# Edits to a minibinder against an Agaricomycetes oxidoreductase domain protein

The target was an NADP-dependent oxidoreductase domain-containing protein from Agaricomycetes.

Target sequence: MTPEQPTTNMPYVRLGKSGLKVSRLILGCMSYGSPEWQGWVLNEEEGLKHIKSAYDMGINAFDTANVYSNGLSEIILGKAIKQHNLPRDEIVVMTKLWGTVGRSTSDGLFWSSTTEIESKRYANQQGLSRKHIFESIKHSLERLQLDYVDLLQCSSRFLLS

Starting binder sequence: MRRLTFEELLQEVLENLEEYEEMSRSGGQIIVPRRRRDPDAPPAPPKLYAVPEDPDDDRVIAIYLN

Co-folded model of the target and the binder:
Amino acid sequence: MTPEQPTTNMPYVRLGKSGLKVSRLILGCMSYGSPEWQGWVLNEEEGLKHIKSAYDMGINAFDTANVYSNGLSEIILGKAIKQHNLPRDEIVVMTKLWGTVGRSTSDGLFWSSTTEIESKRYANQQGLSRKHIFESIKHSLERLQLDYVDLLQCSSRFLLS
Amino acid sequence: MRRLTFEELLQEVLENLEEYEEMSRSGGQIIVPRRRRDPDAPPAPPKLYAVPEDPDDDRVIAIYLN
Repeated sequence: MTPEQPTTNMPYVRLGKSGLKVSRLILGCMSYGSPEWQGWVLNEEEGLKHIKSAYDMGINAFDTANVYSNGLSEIILGKAIKQHNLPRDEIVVMTKLWGTVGRSTSDGLFWSSTTEIESKRYANQQGLSRKHIFESIKHSLERLQLDYVDLLQCSSRFLLS
Repeated sequence: MRRLTFEELLQEVLENLEEYEEMSRSGGQIIVPRRRRDPDAPPAPPKLYAVPEDPDDDRVIAIYLN
């Protein structure tokens, strides 16, 4: 049985010129993950509550990235989708790849230089090579517990909070 | 002034969305003023993005919630 959908005043729009319809507000998930990554990051318990509250207010679009808390942001979003039974057909899941996902959730590679990252044995783990793209997508889908994402952003310019 | 709940912040952003869209036409970011009074308070709330109604406008408005 599909959960009853909440009624809201949230307007929906077409995302650019695509066929995707999204709520006018998109929830950024950069701040859900490990507070050890950055002090403004909320932990899993708070992240799960925020994602549920956003959906209940009419948000159907969620933006994350593989580098956010070195994968933990994607894990939290995936858990929220499962735990709150958010309808996959309605929601739009967006993630990103380019940067290096660190081996520890607290690793600050997001703010590190390419040279510093290379010195730490992360060969083939940044940029838009075919190898990095395929491995990144595979790992993102595992963390999200999804068979697909609706949008994948591939730009080093997405260093924003 | 008390700290608003996440739900209250979402509602405030939704109610003021047209105003934020107009403010952002200079290409800037929208930062909702801080409501905390405790320096040991939890990390900053999550960021919201606003999608323009005009499909020819490809600028997404970043809204920072402190």

All structures and outcomes described here were computed, and none was measured.

## 1. Position 52

The first design put leucine in place of Pro52, a binder loop residue that grazed target Val13 and Arg24. The variant was predicted to bind more weakly than the starting design, which remained the current lead. It could not be placed confidently on the target. The rigid proline ring may have helped to shape this loop.

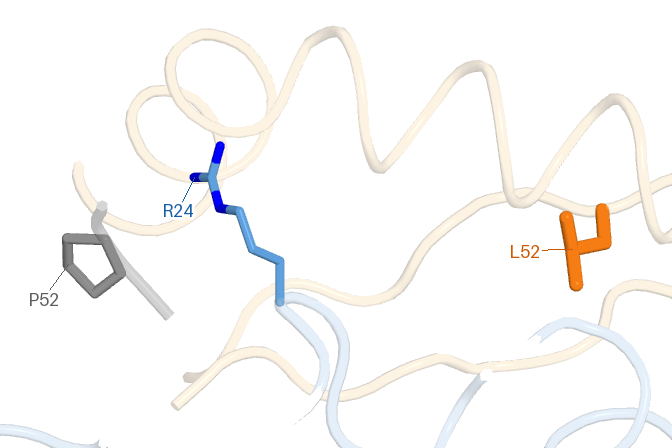
Leucine (orange) in place of binder Pro52 (gray) near target Arg24 (blue), with the variant overlaid on the earlier pose. The close-ups each come from a single predicted structure, whose polar contacts are dashed; a bond that most other predictions lack is treated as absent in the text.

## 2. Position 55

Leucine was introduced in place of Pro55, a binder loop residue in marginal contact with target Gly16 and Lys17. With this edit, the modelled binder held the target less firmly, and proline was retained. No reliable binding arrangement emerged, so a role for proline in restraining the loop remained conjecture.

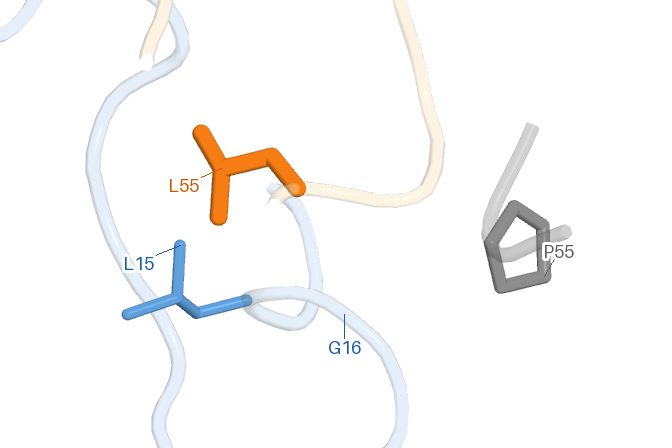
Leucine in place of binder Pro55, overlaid on the earlier pose beside target Leu15 and Gly16.

## 3. Position 43

This design carried isoleucine in place of Pro43, in a binder loop where it brushed target Trp40. Predicted binding rose, and the design became the current lead. Isoleucine also only brushed Trp40, while binder Tyr49 lost its packing against target Ile26 and binder Asp56 lost its salt bridge to target Lys17. These contacts did not explain the gain.

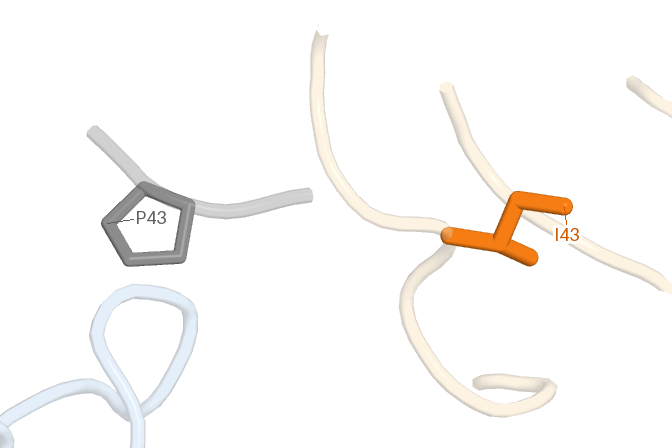
Isoleucine in place of binder Pro43, with the old binder overlaid on the new pose and no target residue near enough to draw.

## 4. Position 14

Methionine was placed in the binder's first helix in place of Leu14, which rested against target Met10. The variant was expected to bind on par with the current lead and was not carried forward. Methionine reached both target Met10 and Leu25, and the salt bridge from binder Asp56 to target Lys17 returned. This nonpolar patch apparently accepted either hydrophobic side chain.

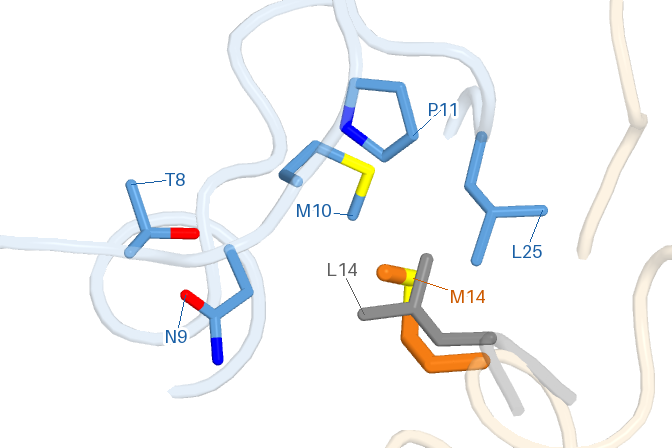
Methionine in place of binder Leu14, among target residues including Met10 and Leu25.

## 5. Position 63

The edit was valine in place of Ile63, a residue of the binder's third strand that lightly touched target Leu25. With valine, the binder held the target less firmly in the prediction, and the current lead stood. Valine made no persistent target contact, and binder Pro42 no longer packed against target Trp40. Being one carbon smaller, valine may have filled the space near Leu25 less well.

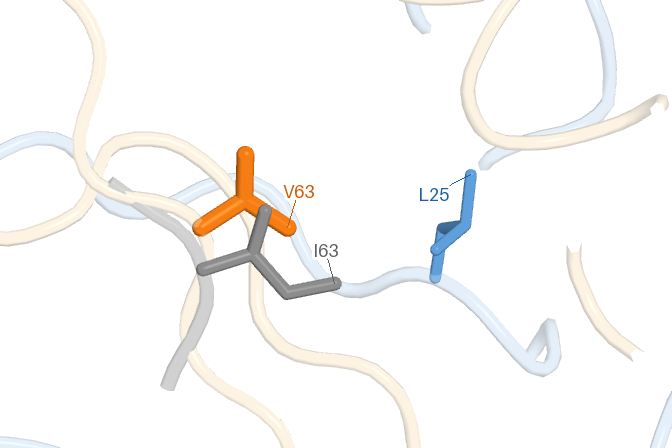
Valine in place of binder Ile63, near target Leu25.

## 6. Positions 47 and 51

This design combined arginine in place of Lys47, in the binder's second strand, with threonine in place of Val51, in the following loop. Lys47 formed a backbone hydrogen bond with target Gly28 and a further hydrogen bond to target Ser31. Val51 lay against target Val13 and Ile26 and bonded through its backbone to target Arg24.

Computed binding dropped sharply, and neither edit was kept. The complex had no dependable geometry. A threonine hydroxyl could be unfavorable among nonpolar side chains, and arginine could crowd the strand pairing, but the two effects were not separated.

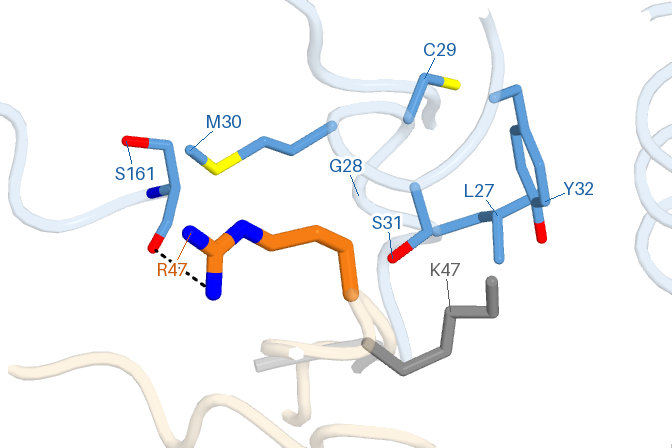
Arginine in place of binder Lys47, among target residues including Gly28, Ser31 and Tyr32.

## 7. Position 6

Valine was tried in place of Phe6, which projected from the binder's first helix onto target His50 and Ser53. The variant was predicted to bind more weakly than the current lead and was set aside. Valine touched His50 but not Ser53. Binder Glu7, Leu10 and Leu14 gained contacts with target Met57, Ile59 and Leu25, respectively, while binder Gln11 lost Met57. The small branched side chain probably could not cover the target helix as the ring had.

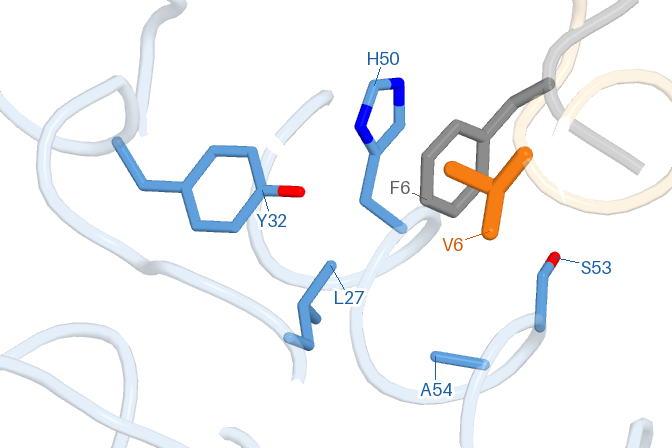
Valine in place of binder Phe6, facing target His50, Ser53 and Ala54.

## 8. Position 6

This design had tyrosine in place of Phe6, adding a hydroxyl to the binder ring that lay on target His50 and Ser53. With tyrosine, the modelled binder held the target less firmly, so phenylalanine stayed. Both contacts persisted, and binder Leu14 gained one with target Asn9. The contacts offered no clear cause, although partly burying a hydroxyl may have been costly.

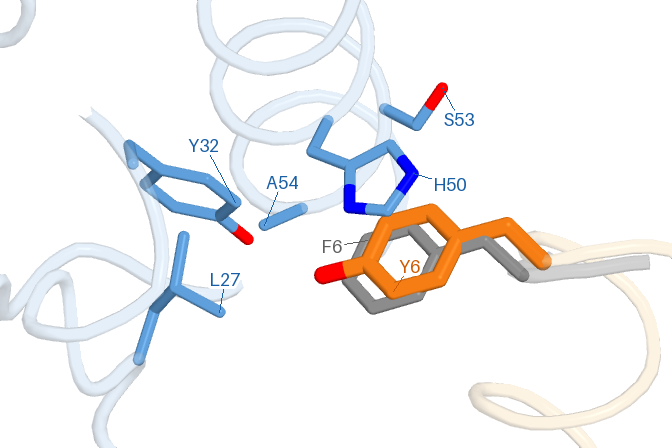
Tyrosine in place of binder Phe6, with target Leu27, Tyr32, His50, Ser53 and Ala54.

## 9. Positions 14 and 53

Methionine in place of Leu14 was paired with tyrosine in place of Glu53. The binder's helical Leu14 contacted target Met10, and its loop residue Glu53 packed against target Arg24 and formed a salt bridge with it. Predicted binding dropped, and both edits were discarded. No confident placement was obtained. Because methionine alone had been neutral, tyrosine was the likelier cause, perhaps through its bulk.

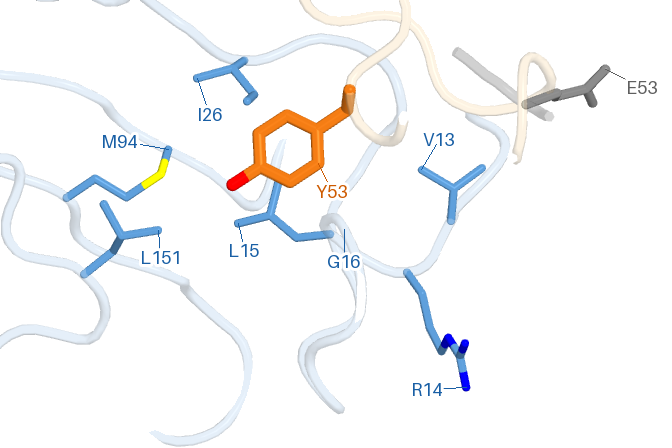
Tyrosine in place of binder Glu53, overlaid on the earlier pose near target Val13, Arg14, Leu15 and Ile26.

## 10. Positions 6 and 47

The binder received glutamine in place of Phe6 and glutamate in place of Lys47. Phe6 had covered target His50 and Ser53, and Lys47 had hydrogen-bonded to target Gly28 and Ser31. Weaker binding than that of the current lead was expected, and the variant was not adopted.

Glutamine kept both packing contacts and added a hydrogen bond to His50, while glutamate preserved the bonds made by lysine. Among other shifts along the helix, binder Glu7 exchanged target Ser53 for Met57, and binder Gln11 lost Met57. Loss of the phenyl ring would fit the earlier results at position 6, but the charge reversal could also have contributed.

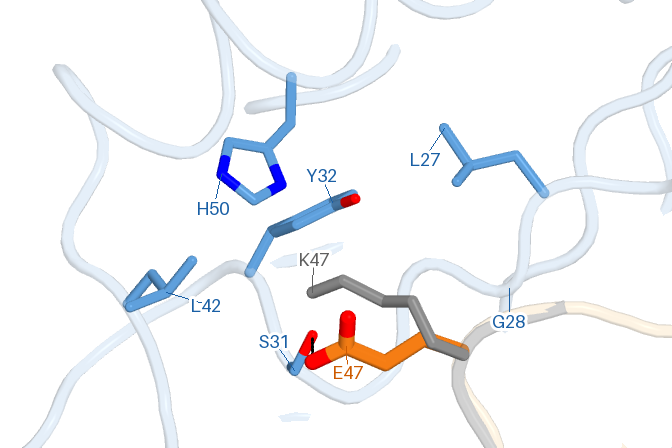
Glutamate in place of binder Lys47, near target Gly28, Ser31 and Tyr32.

## 11. Position 42

Leucine was introduced in place of Pro42, a binder loop residue resting on target Trp40. With leucine, the binder was predicted to hold the target about as firmly, and the current lead was unchanged. Leucine also rested on Trp40, suggesting that this contact did not require the proline ring.

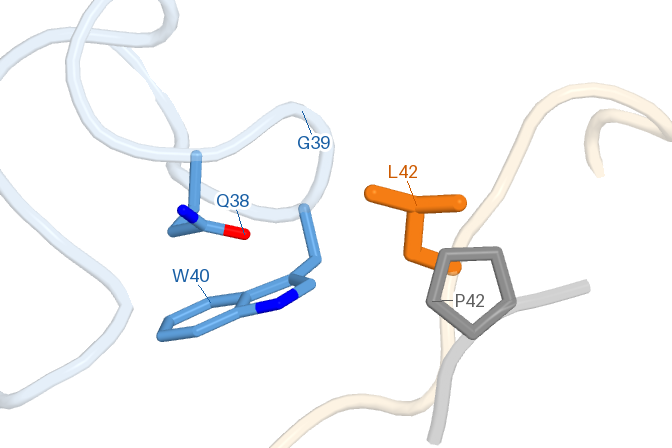
Leucine in place of binder Pro42, beside target Gln38, Gly39 and Trp40.

## 12. Position 48

This design had alanine in place of Leu48, which extended from the binder's second strand to target Leu27. Computed binding dropped, and leucine was retained. The variant's position on the target was uncertain. Shortening the side chain to a methyl group probably removed hydrophobic support for the paired strands.

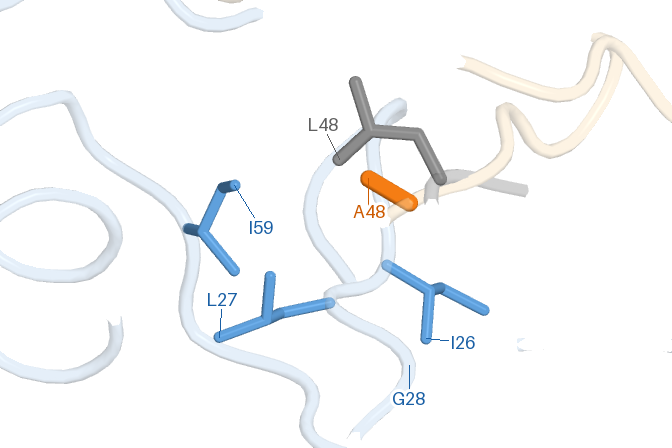
Alanine in place of binder Leu48, with target Ile26, Leu27, Gly28 and Ile59.

## 13. Position 53

The edit was proline in place of Glu53, the binder loop residue that lay against target Arg24 and paired with its charge. The variant was predicted to bind more strongly and became the current lead. Proline kept the packing without the salt bridge, and binder Asp56 regained its bridge to target Lys17. A compact residue that restrained the loop apparently mattered more here than a negative charge.

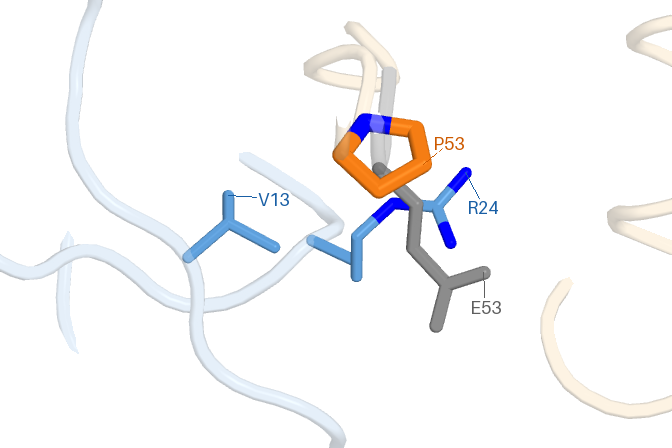
Proline in place of binder Glu53, beside target Val13 and Arg24.

## 14. Position 28

Glutamate was tried in place of the binder's own Gly28, a loop residue with no lasting target contact. With this edit, the modelled binder held the target more firmly and became the current lead. Glutamate made no lasting contact either, although binder Lys47 now packed against target Tyr32. The benefit was presumably indirect, through reduced loop flexibility or altered charge.

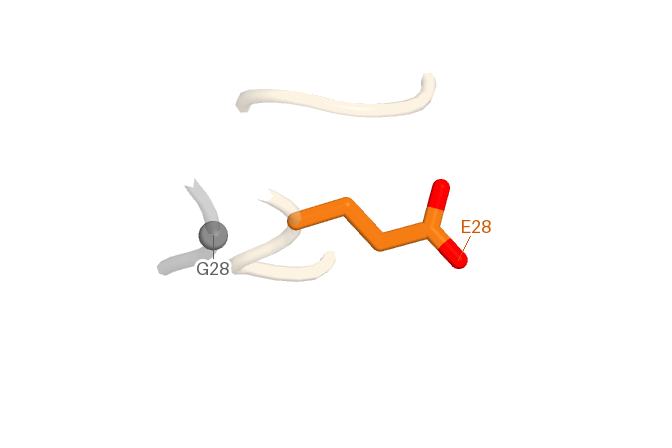
Glutamate in place of binder Gly28, with no target residue close enough to draw.

## 15. Position 46

This design carried phenylalanine in place of Pro46, which preceded the binder's second strand and contacted target Phe158. Predicted binding dropped steeply, and the edit was rejected.

Phenylalanine lay against target Ser31, Leu42 and His50, and binder Tyr49 gained packing with target Ile26 and Gly28. Binder Pro45 left target Met30 and Phe158 and formed a backbone hydrogen bond to Ser31, whose bond to binder Lys47 was lost. The large ring seemed to make its new contacts at the expense of the loop's previous fit.

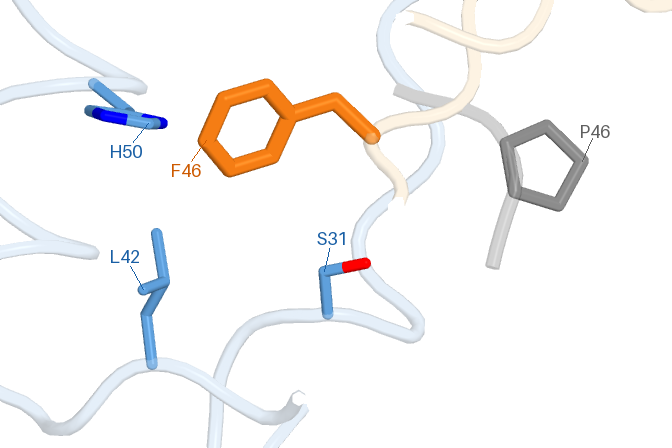
Phenylalanine in place of binder Pro46 near target Ser31, Leu42 and His50, with the old binder overlaid on the new pose.

## 16. Positions 7 and 47

The binder received alanine in place of Glu7 and glutamine in place of Lys47. Glu7, in the first helix, touched and hydrogen-bonded to target Ser53. Lys47 bonded to target Gly28, Ser31 and Tyr32 and lay against Tyr32. The variant was expected to bind on par with the current lead and was not kept.

Alanine only skimmed target Ser53 and Met57, and glutamine retained just the backbone bond to target Gly28. Binder Phe6 and Leu17 lost contact with target Ser53 and Leu25, respectively. The lost hydrogen bonds appeared dispensable, unless the two edits offset each other.

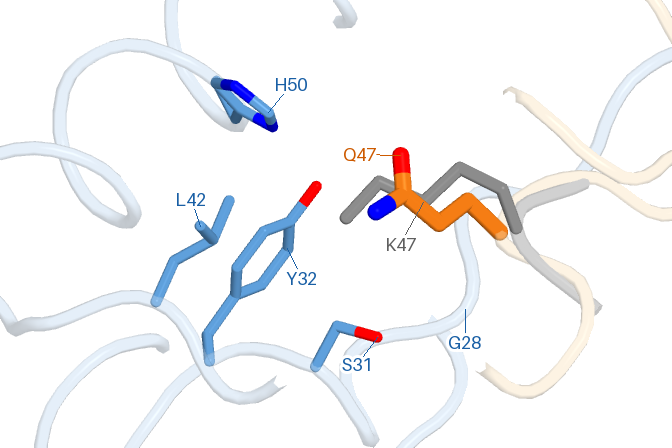
Glutamine in place of binder Lys47, near target Gly28, Ser31 and Tyr32.

## 17. Positions 7 and 46

Tyrosine in place of Glu7 was combined with leucine in place of Pro46. These binder residues had engaged target Ser53 and Phe158, respectively. With both edits, the binder held the target less firmly in the prediction, and the current lead stood.

Tyrosine spanned target Ser53, Asp56 and Met57, while leucine contacted target Tyr32 and bonded through its backbone to target Ser31. Binder Ala44 lost target Trp40, and binder Pro45 again lost target Met30 and Phe158. The resemblance to design 15 suggested a displaced loop, although neither edit was tested alone.

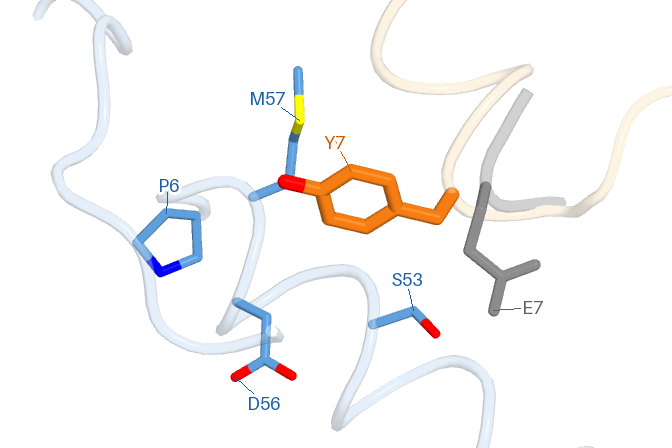
Tyrosine in place of binder Glu7, with target Pro6, Ser53, Asp56 and Met57.

## 18. Position 51

Leucine was introduced in place of Val51, the binder residue seated against target Val13 and Ile26 and backbone-bonded to target Arg24. Computed binding dropped markedly, and valine stayed. No trustworthy pose was found. The site probably required a small nonpolar side chain, and the longer leucine may have pushed the backbones apart.

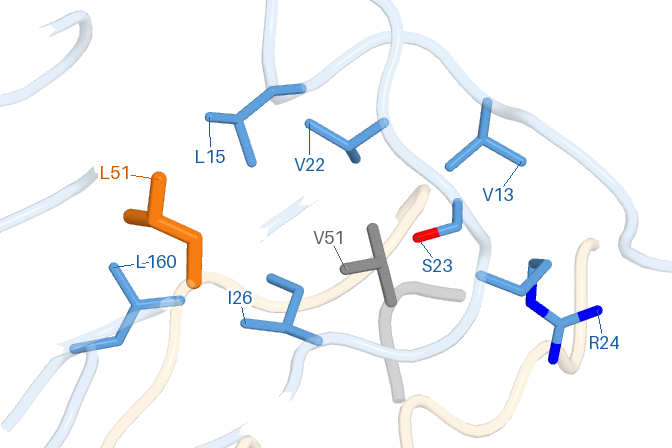
Leucine in place of binder Val51, overlaid on the earlier pose among target Val13, Leu15, Arg24 and Ile26.

## 19. Positions 7 and 42

This design had arginine in place of Glu7 and glutamate in place of Pro42. Binder Glu7 touched and hydrogen-bonded to target Ser53, while binder Pro42 by now only grazed target Trp40. The variant was predicted to bind more strongly and became the current lead.

Arginine made slight contact with target Met57, as did glutamate with target Gln38 and Trp40. Binder Lys47 gained packing with target Leu27, whereas binder Leu17 and Pro46 lost target Leu25 and Phe158, respectively. Arginine may have complemented the nearby target Asp56, but no salt bridge appeared, and neither edit could be credited alone.

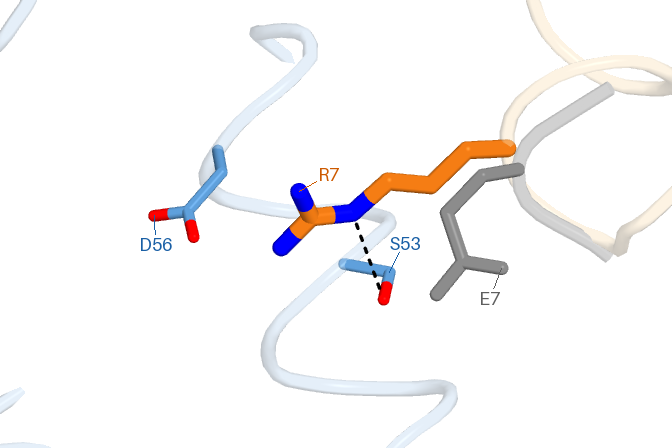
Arginine in place of binder Glu7, near target Ser53 and Asp56.

## Final design and target preferences

Design 19 was the best overall, with a confidently modelled interface and far stronger predicted binding than the starting design. It carried arginine in place of Glu7, glutamate in place of both Gly28 and Pro42, isoleucine in place of Pro43, and proline in place of Glu53.

Final binder sequence: MRRLTFRELLQEVLENLEEYEEMSRSGEQIIVPRRRRDPDAEIAPPKLYAVPPDPDDDRVIAIYLN

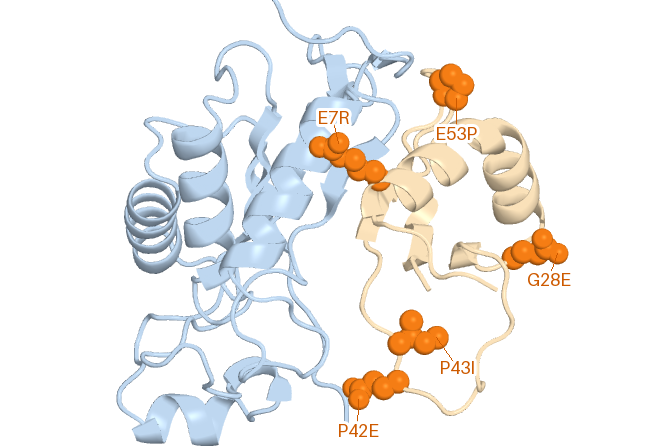
The final complex, with the target in pale blue, the binder in pale orange and side chains that differ from the start as orange spheres.

The predictions favored a binder whose backbone at positions 47, 49 and 51 paired with target Gly28, Ile26 and Arg24, supported by closely fitting nonpolar side chains: leucine at 48 against target Leu27, and valine at 51 against target Val13 and Ile26. On the binder's first helix, they favored phenylalanine at 6 over target His50 and Ser53, and accepted leucine or methionine at 14. Binder Leu10, Gln11, Val13 and Leu17 added packing, and binder Glu21 formed a salt bridge with target Arg24, although none of these was varied.

In the binder's loops, the predictions favored proline at 46, 52, 53 and 55, with Ala44 and Pro45 resting on target Trp40. Gains came from edits outside the tightly packed center of the interface. The predictions argued against enlarging binder Val51, shortening Leu48 or Ile63, making position 6 smaller or more polar, and putting bulky side chains at those four proline positions, even where doing so created new contacts.